The starting design was a 75-residue minibinder that laid its first strand alongside a strand of its target, an Lrp/AsnC family transcriptional regulator from Phycisphaerales. Two binder helices covered the neighbouring surface. All structures and binding outcomes described here were computed, and none was measured in an assay.

Target sequence: MARKTGPRASTSSGKAGGSSSSGRNGSGAARSVSAGRGARVKFDEIDLAILDQLQRDSKITNAMLAQQVGISPPSTLERVRKLENEGIIRGYVALLDASAVNKGIVSIVHVTLRHHGKAELEDFRKEAAAFDEVQACWQTTGDEDFILKVVVTDMQQYEEFIVDKLSAIANIGRVRSNFCLGTIKDTTFVPLDSVANGGGE

Starting binder sequence: SPPRYDFDLDEDDPSPDSFLAGLKRFNEAQGGTLTENDVYHAFRQFARQLVNTEEEVDELAESQIYEDLLAEFLA

Computed backbone of the complex, before any changes:
Amino acid sequence: MARKTGPRASTSSGKAGGSSSSGRNGSGAARSVSAGRGARVKFDEIDLAILDQLQRDSKITNAMLAQQVGISPPSTLERVRKLENEGIIRGYVALLDASAVNKGIVSIVHVTLRHHGKAELEDFRKEAAAFDEVQACWQTTGDEDFILKVVVTDMQQYEEFIVDKLSAIANIGRVRSNFCLGTIKDTTFVPLDSVANGGGE
Amino acid sequence: SPPRYDFDLDEDDPSPDSFLAGLKRFNEAQGGTLTENDVYHAFRQFARQLVNTEEEVDELAESQIYEDLLAEFLA
């Protein structure tokens, strides 16, 4: 399988005729910025169908994807490449069962900092992002400053992480751990609005 | 100074009995795979809620309270 993955043609030369993807959608949608502050990105129905299919199974061939979304394979390739280049598609990864690889202990860790200066917040963000044990780190509103998803093999590794790694950050004032008894849902899927739904978001 | 730790396997007030009940529940959810070493290190995190220094954590982890809890967990 291709290591960069996605439709086979993700390894194309990148000079495949520019943005001829305008065949099915208005060029205005192609000009929407992704993740723009205060501005919503708009997609045509073909882009939405591509994103929906790739979120469900990205090992699909470009030819089959083109067939499913109703445009030519070259046009499909151009659209997928655009979505990748714009950062709408962030990448392609295998999803693992953590317990099957002996990483079955999952904790939700709430961190409160002592000081909330801009530099101190940035320092924590950088340090937290560097820990392999941390699968997710969110900065949140409310009583605590950050929520981390921590995955380890056993309780010794958990203690070592909390005490020797996380708490070594001098600015931490409180660490609160909740252990997951079970994962009911943990999905990467982002539900997409269609043009028919008004896209009022 | 070290941070304040909270380590909650159960929603009850922290006590050795509530910790043991929560640890047993967590062990069941894990498929019964927690080892004696896991119990020891989990107890140390529980102890950090009750005391202020690592020396005090060490003392609790060597105490009769811990030994009784371990024995009950293994039974």
């Amino acid at each position: 399988m291709a290591r960069k993955t996605g439709p086979r043609a993700s390894t194309s030369s990148g000079k495949a005729g520019g943005s001829s993807s305008s065949g099915r959608n208005g060029s205005g949608a192609a000009r929407s910025v992704s993740a723009g502050r205060g501005a919503r990105v708009k997609f045509d129905e073909i882009d939405l169908a591509i994103l929906d299919q790739l979120q469900r199974d990205s090992k699909i061939t470009n030819a089959m994807l083109a067939q499913q979304v109703g445009i030519s394979p070259p046009s499909t390739l151009e659209r997928v490449r655009k979505l990748e280049n714009e950062g709408i598609i962030r990448g392609y990864v295998a999803l693992l069962d953590a317990s099957a690889v002996n990483k079955g202990i999952v904790s939700i860790v709430h961190v409160t900092l002592r000081h909330h200066g801009k530099a101190e917040l940035e320092d924590f963000r950088k340090e937290a992002a560097a820990f392999d044990e941390v699968q997710a780190c969110w900065q949140t509103t409310g009583d605590e400053d950050f929520i981390l998803k921590v995955v380890v093999t056993d309780m010794q590794q958990y203690e070592e992480f909390i005490v020797d790694k996380l708490s070594a950050i001098a600015n931490i004032g409180r660490v609160r751990s909740n252990f997951c008894l079970g994962t009911i849902k943990d999905t990467t899927f982002v539900p997409l609005d269609s043009v028919a739904n008004g896209g009022g978001e | 100074s070290p941070p304040r730790y909270d380590f909650d396997l159960d929603e009850d007030d922290p006590s050795p009995d509530s910790f043991l009940a929560g640890l047993k529940r967590f062990n069941e959810a894990q498929g019964g795979t927690l080892t004696e070493n896991d119990v020891y290190h989990a107890f140390r995190q529980f102890a950090r809620q009750l005391v202020n220094t690592e020396e005090e954590v060490d003392e609790l982890a060597e105490s009769q309270i811990y030994e009784d809890l371990l024995a009950e967990f293994l039974a």

Binder residues 4 to 8 paired through their backbone with the target's Gly173, Val175 and Ser177. The binder's first helix rested on a hydrophobic target patch of Ile105, Phe179 and Leu181, while its second faced the target helix bearing Met155 and Glu159. Each mutant was compared with its parent, the best design up to that point.

## Mutant 1: p.Ser1Asp

Ser1, at the binder's N-terminus, made a backbone hydrogen bond to the target's Arg114. With aspartate there, predicted affinity increased, and the edit was kept. The contact itself was unchanged, so the gain may reflect a general attraction between the new negative charge and the arginine.

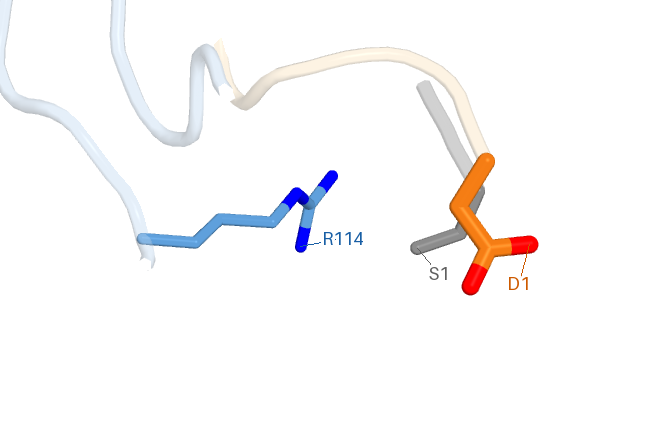
The p.Ser1Asp edit, with the old side chain in gray, the new one in orange and the target's Arg114 in blue. Only one of the repeated predictions is pictured each time, with dashes for its possible hydrogen bonds; the text follows the consensus of the predictions, so the two can differ.

## Mutant 2: p.Gln45Leu

In the binder's second helix, Gln45 lay against the target's Glu159. Leucine increased predicted affinity, and this mutant became the parent. Leu45 touched both Glu159 and Tyr158 of the target, although binder Phe7 lost contact with Tyr158 and binder Arg48 stopped packing against Glu159. A nonpolar side chain probably suited this partly hydrophobic helix face better than an amide.

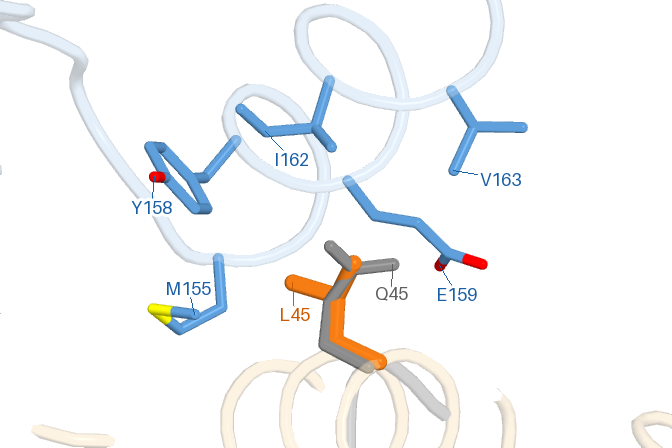
The p.Gln45Leu edit beside target residues Met155, Tyr158, Glu159, Ile162 and Val163.

## Mutant 3: p.Asp8Ser

Asp8 ended the binder's strand, pairing with the backbone of the target's Ser177. Serine left predicted affinity about the same, and the parent stayed. The pairing survived, presumably because it needed no particular side chain, though binder Gln30 lost its hydrogen bond to target Gly104.

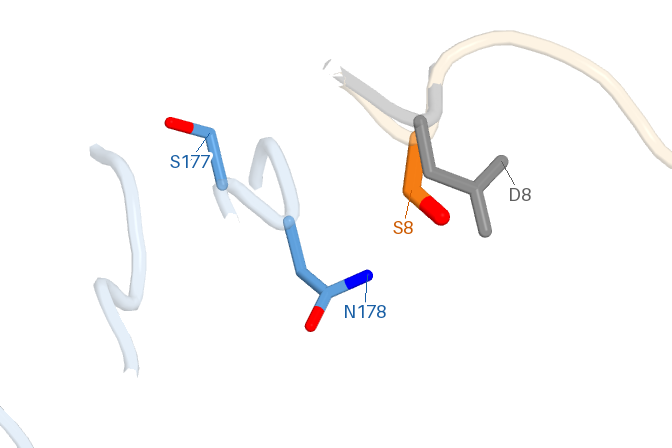
The p.Asp8Ser edit with the target's Ser177 and Asn178.

## Mutant 4: p.Asp6Glu/p.Asp10Gly/p.Leu45Met

Besides its strand pairing, the binder's Asp6 formed a salt bridge with target Arg174 and touched Arg176. Binder Asp10 sat in a loop without lasting target contact, and Leu45 met the target's Tyr158 and Glu159. Predicted affinity increased, and all three edits were carried forward.

Glu6 preserved the aspartate's contacts and Gly10 stayed off the interface, while Met45 also reached target Ile162. Elsewhere, binder Phe7 regained target Tyr158, and binder Arg4 and Tyr5 stopped packing against target Arg174 and Ser167, respectively. The longer, flexible methionine may have fitted the surface better, but no single edit could be credited.

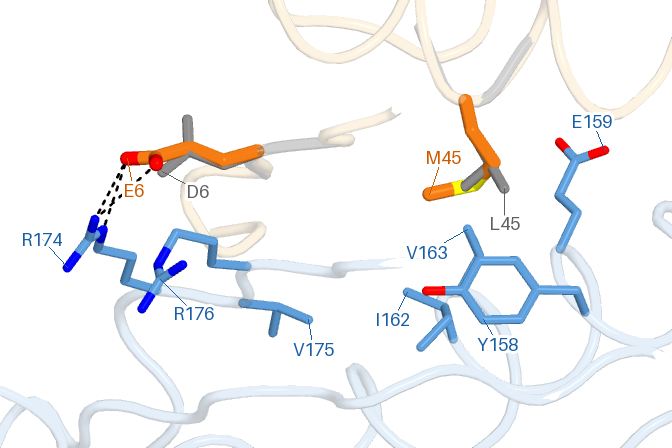
The p.Asp6Glu/p.Leu45Met edits among target residues including Tyr158, Glu159, Ile162, Arg174 and Arg176.

## Mutant 5: p.Asp38Met

Asp38, in the binder's second helix, touched the target's Met155 and hydrogen-bonded to its backbone, close to the like charge of target Asp154. Methionine caused a large decrease in predicted affinity and was discarded. It lay against the target's Ile105, Asp154 and Met155, but the hydrogen bond was gone, and binder Met45 lost target Tyr158. That bond was apparently worth more than added packing or relief from charge repulsion.

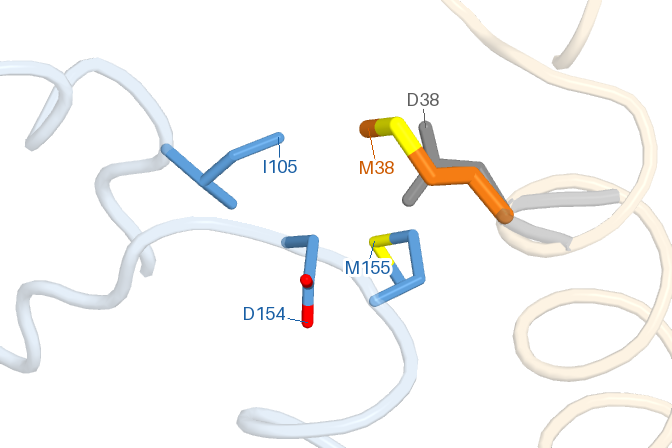
The p.Asp38Met edit next to the target's Ile105, Asp154 and Met155.

## Mutant 6: p.Leu9Gly/p.Phe26Lys/p.Arg48Phe

The binder's loop residue Leu9 touched target Phe179, and Phe26 in the first helix covered the hydrophobic patch. Arg48 in the second helix met target Val163 and formed a salt bridge with Glu159. Predicted affinity decreased sharply, so the parent was retained.

Gly9 only grazed the target, Lys26 lost target Ile105, and Phe48 kept only Val163. Binder Phe7 and Asp8 also lost contacts. Stripping hydrophobic cover and removing a salt bridge could both have hurt, though their shares could not be separated.

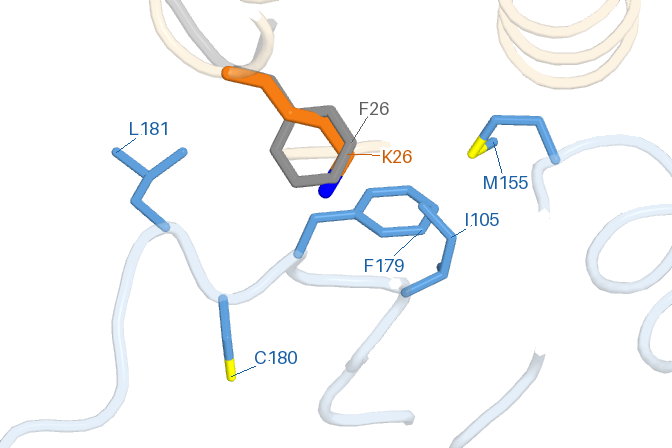
The p.Phe26Lys edit with target residues Ile105, Met155, Phe179, Cys180 and Leu181.

## Mutant 7: p.Gln30Arg

From the binder's first helix, Gln30 hydrogen-bonded to the backbone of target Gly104. Arginine made little difference to predicted affinity and was not adopted. It kept the bond and also touched target Ile105, suggesting that either long hydrogen-bond donor could serve.

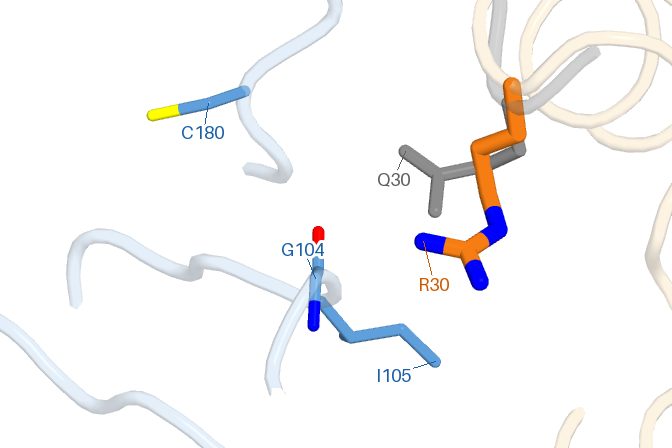
The p.Gln30Arg edit near the target's Gly104, Ile105 and Cys180.

## Mutant 8: p.His41Leu

His41, in the binder's second helix, rested on the target's Met155 and Gln156 and hydrogen-bonded to Glu159. A steep decrease in predicted affinity ruled out the leucine. It retained the packing but could not make the hydrogen bond, and binder Asn37 lost its own bond to target Gln156. This spot seemed to need polar bonding as well as bulk.

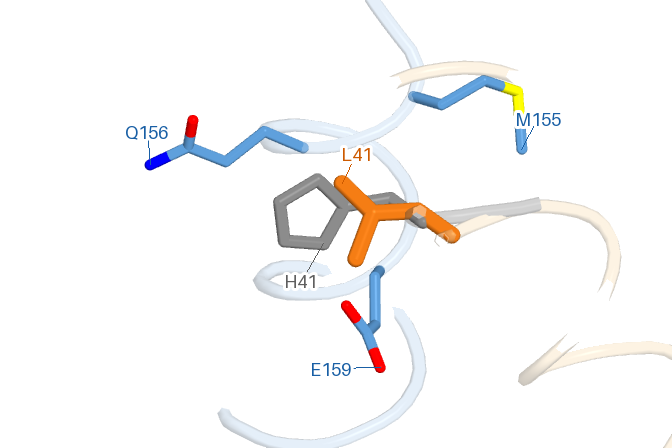
The p.His41Leu edit facing target residues Met155, Gln156 and Glu159.

## Mutant 9: p.Arg4Tyr

The binder's Arg4 paired with the backbone of target Gly173 and Val175, placing its positive charge near target Arg174. Predicted affinity held roughly steady with tyrosine, and the parent stood. Tyr4 maintained the pairing and touched the target's Thr5, but neither that contact nor removing the charge appeared to matter much.

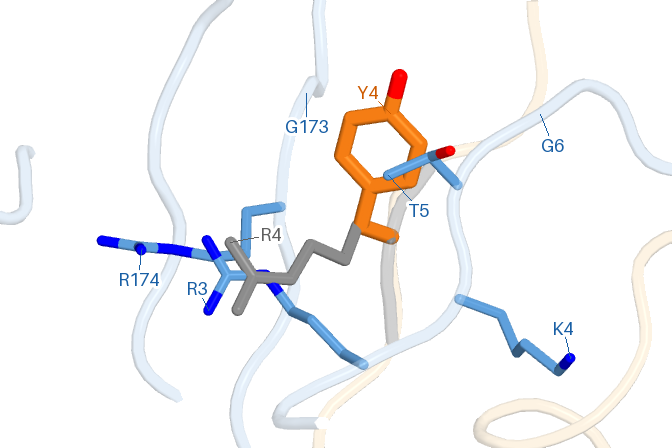
The p.Arg4Tyr edit, with the parent laid onto the new pose, near target residues including Thr5, Gly173 and Arg174.

## Mutant 10: p.Arg4Gln

Glutamine put a neutral, polar side chain at the same strand position beside target Arg174. Predicted affinity was essentially unchanged, and the edit was set aside. Gln4 leaned on Arg174 and kept the backbone bonds, which were probably this position's main contribution.

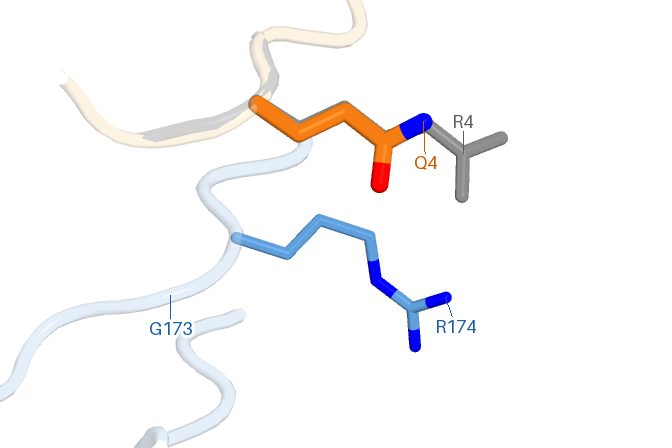
The p.Arg4Gln edit beside the target's Gly173 and Arg174.

## Mutant 11: p.Asp8Gln

In the current parent, Asp8 hydrogen-bonded to target Asn178 as well as pairing with Ser177. The glutamine mutant roughly matched the parent in predicted affinity and did not replace it. Gln8 kept both interactions and added packing and a hydrogen bond with target Arg176. The new bond may only have repaid the cost of displacing water.

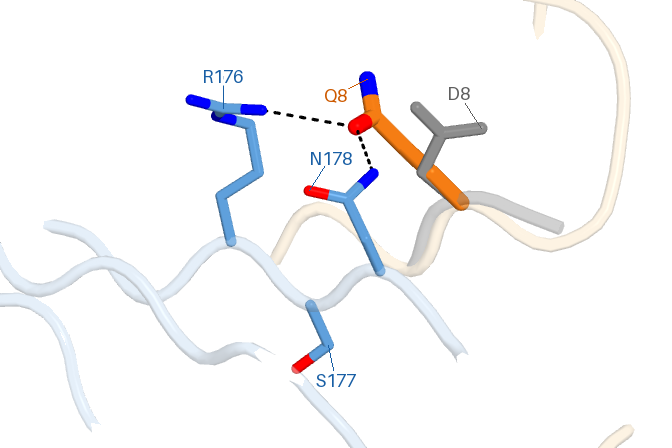
The p.Asp8Gln edit with target residues Arg176, Ser177 and Asn178.

## Mutant 12: p.Pro3His/p.Arg25Ile/p.Asp38Tyr

Just before the binder's strand, Pro3 nestled among the target's Ser167, Ile172, Gly173 and Val175. In the binder's helices, Arg25 touched target Leu181 and Asp38 bonded to the backbone of target Met155. Together the edits greatly decreased predicted affinity, and none was kept.

His3 merely brushed target Arg174, and Ile25 had no stable contact. Tyr38 lay against target Ile105 and Met155 without the hydrogen bond. Despite some new contacts elsewhere, the binder's N-terminal segment lost its backbone bonds to target Arg114 and Gly173. Losing Asp38 had been costly alone, and the loosened terminus may have added to the damage.

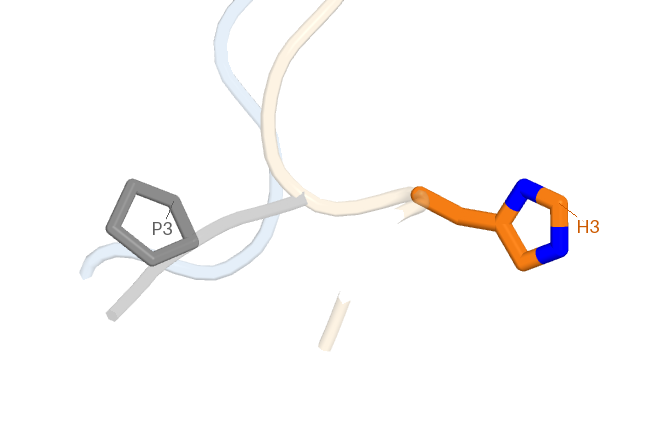
The p.Pro3His edit, with the parent laid onto the new pose and no target residue close enough to draw.

## Mutant 13: p.Glu11Leu

Glu11 sat in the loop after the binder's strand, with no persistent target contact. Leucine had no appreciable effect on predicted affinity and was not retained. It did not engage the target either, which probably explains the indifference.

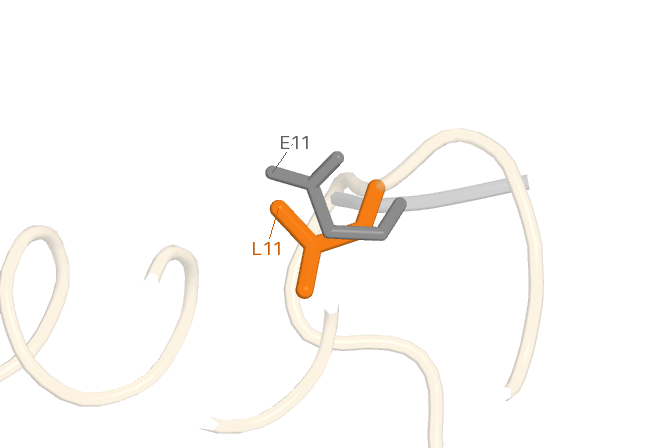
The p.Glu11Leu edit, with no target residue near enough to show.

## Mutant 14: p.Leu34Ser

Leu34, in the loop between the binder's first two helices, also lacked a lasting target contact. Predicted affinity decreased with serine, so leucine stayed. Ser34 made no stable contact itself, but binder Phe7 lost target Met155, binder Phe26 gained it, and binder Met45 lost target Tyr158. The leucine may have supported the interface from within the binder.

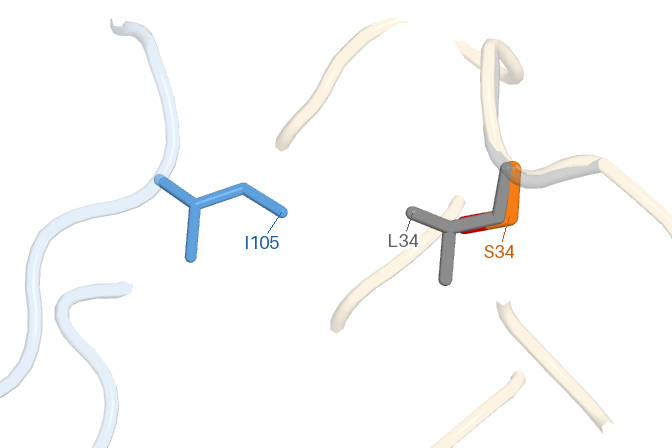
The p.Leu34Ser edit and the target's Ile105.

## Mutant 15: p.Ala29Ile/p.Asn37His/p.Asp38Lys

Ala29 in the binder's first helix touched target Leu181. In the second, Asn37 and Asp38 hydrogen-bonded to target Gln156 and the Met155 backbone, respectively. The decrease in predicted affinity was large, and the mutant was dropped. It could not be placed reliably on the target, so no contacts explain the result, although it fitted the earlier cost of replacing Asp38.

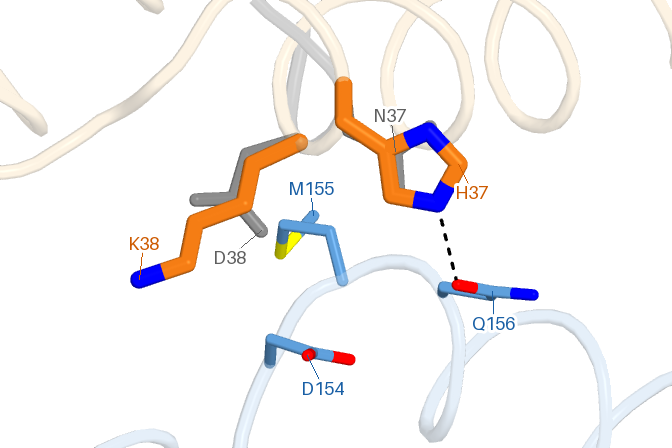
The p.Asn37His/p.Asp38Lys edits with target residues Asp154, Met155 and Gln156.

## Mutant 16: p.Arg4Ser

This edit shortened the binder's Arg4, the strand residue beside target Arg174, to serine. Predicted affinity stayed about level, leaving the parent in place. Ser4 still paired with target Gly173 and Val175, so side-chain size seemed unimportant here.

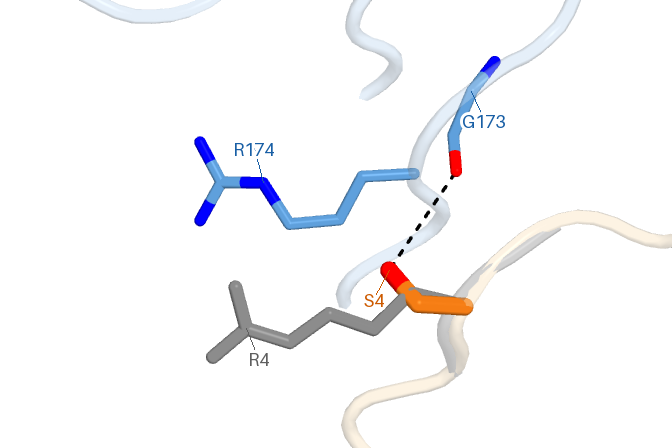
The p.Arg4Ser edit next to the target's Gly173 and Arg174.

## Mutant 17: p.Arg4Glu

Glutamate reversed the charge that the binder's Arg4 held near target Arg174. No clear change in predicted affinity followed, and arginine remained. Glu4 kept the strand pairing and touched Arg174 without forming a salt bridge, again suggesting that the backbone did the work.

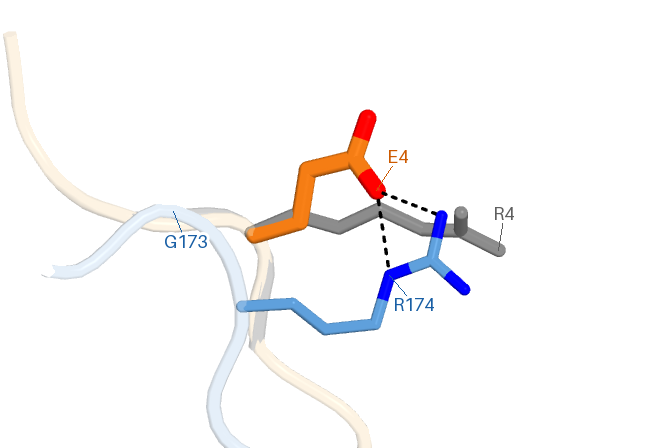
The p.Arg4Glu edit alongside target residues Gly173 and Arg174.

## Mutant 18: p.Asp8Ser

The serine edit returned, now in a parent whose Asp8 bonded to both Ser177 and Asn178 of the target. Predicted affinity was again much the same, and the parent was kept. Ser8 held the backbone pairing but lost the Asn178 bond, which therefore looked dispensable. Binder Arg4 gained packing against target Arg174, while binder Met45 lost target Tyr158.

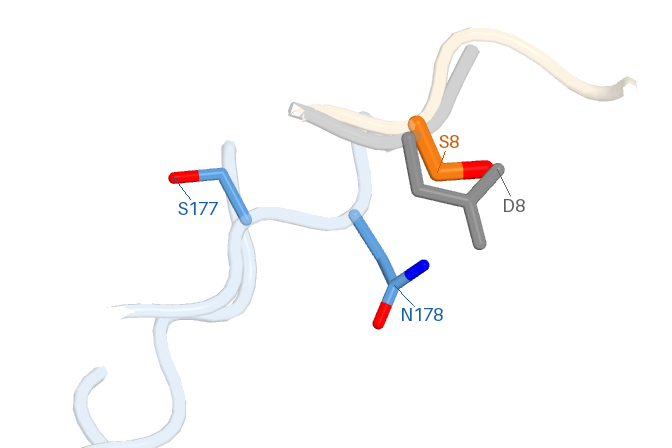
The p.Asp8Ser edit beside target residues Ser177 and Asn178.

## The best design and what the target favored

The best design was mutant 4, carrying p.Ser1Asp/p.Asp6Glu/p.Asp10Gly/p.Gln45Met relative to the start. Its predicted affinity was far higher than the starting design's, and its interface was modelled with confidence.

Final binder sequence: DPPRYEFDLGEDDPSPDSFLAGLKRFNEAQGGTLTENDVYHAFRMFARQLVNTEEEVDELAESQIYEDLLAEFLA

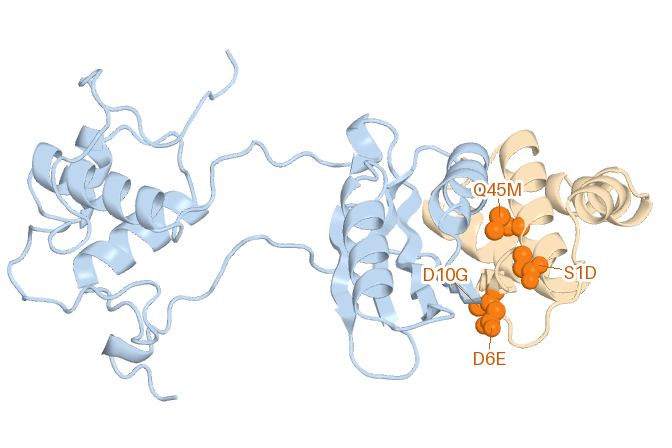
The whole final complex, with the target in pale blue, the binder in pale orange and side chains that differ from the start as orange spheres.

The predictions favored a binder strand paired with the target's Gly173, Val175 and Ser177. Binder positions 4 and 8 tolerated every side chain tried, whereas position 1 did better with aspartate near target Arg114. Position 6 stayed acidic throughout, forming a salt bridge with target Arg174.

Against the target helix, the predictions favored a hydrophobic side chain at binder position 45, but hydrogen-bonding ones nearby: Asp38 for the target's Met155 backbone and His41 for its Glu159. The best design also kept nonpolar Pro3, Leu9 and Phe26 and the salt-bridging Arg48, although these were only changed alongside other edits.

The clearest thing to avoid was trading the hydrogen bonds at binder positions 38 and 41 for hydrophobic bulk, even where a neighbouring like charge made the swap look attractive. The predictions also favored keeping the binder's Leu34, which seemed to matter without any steady hold on the target.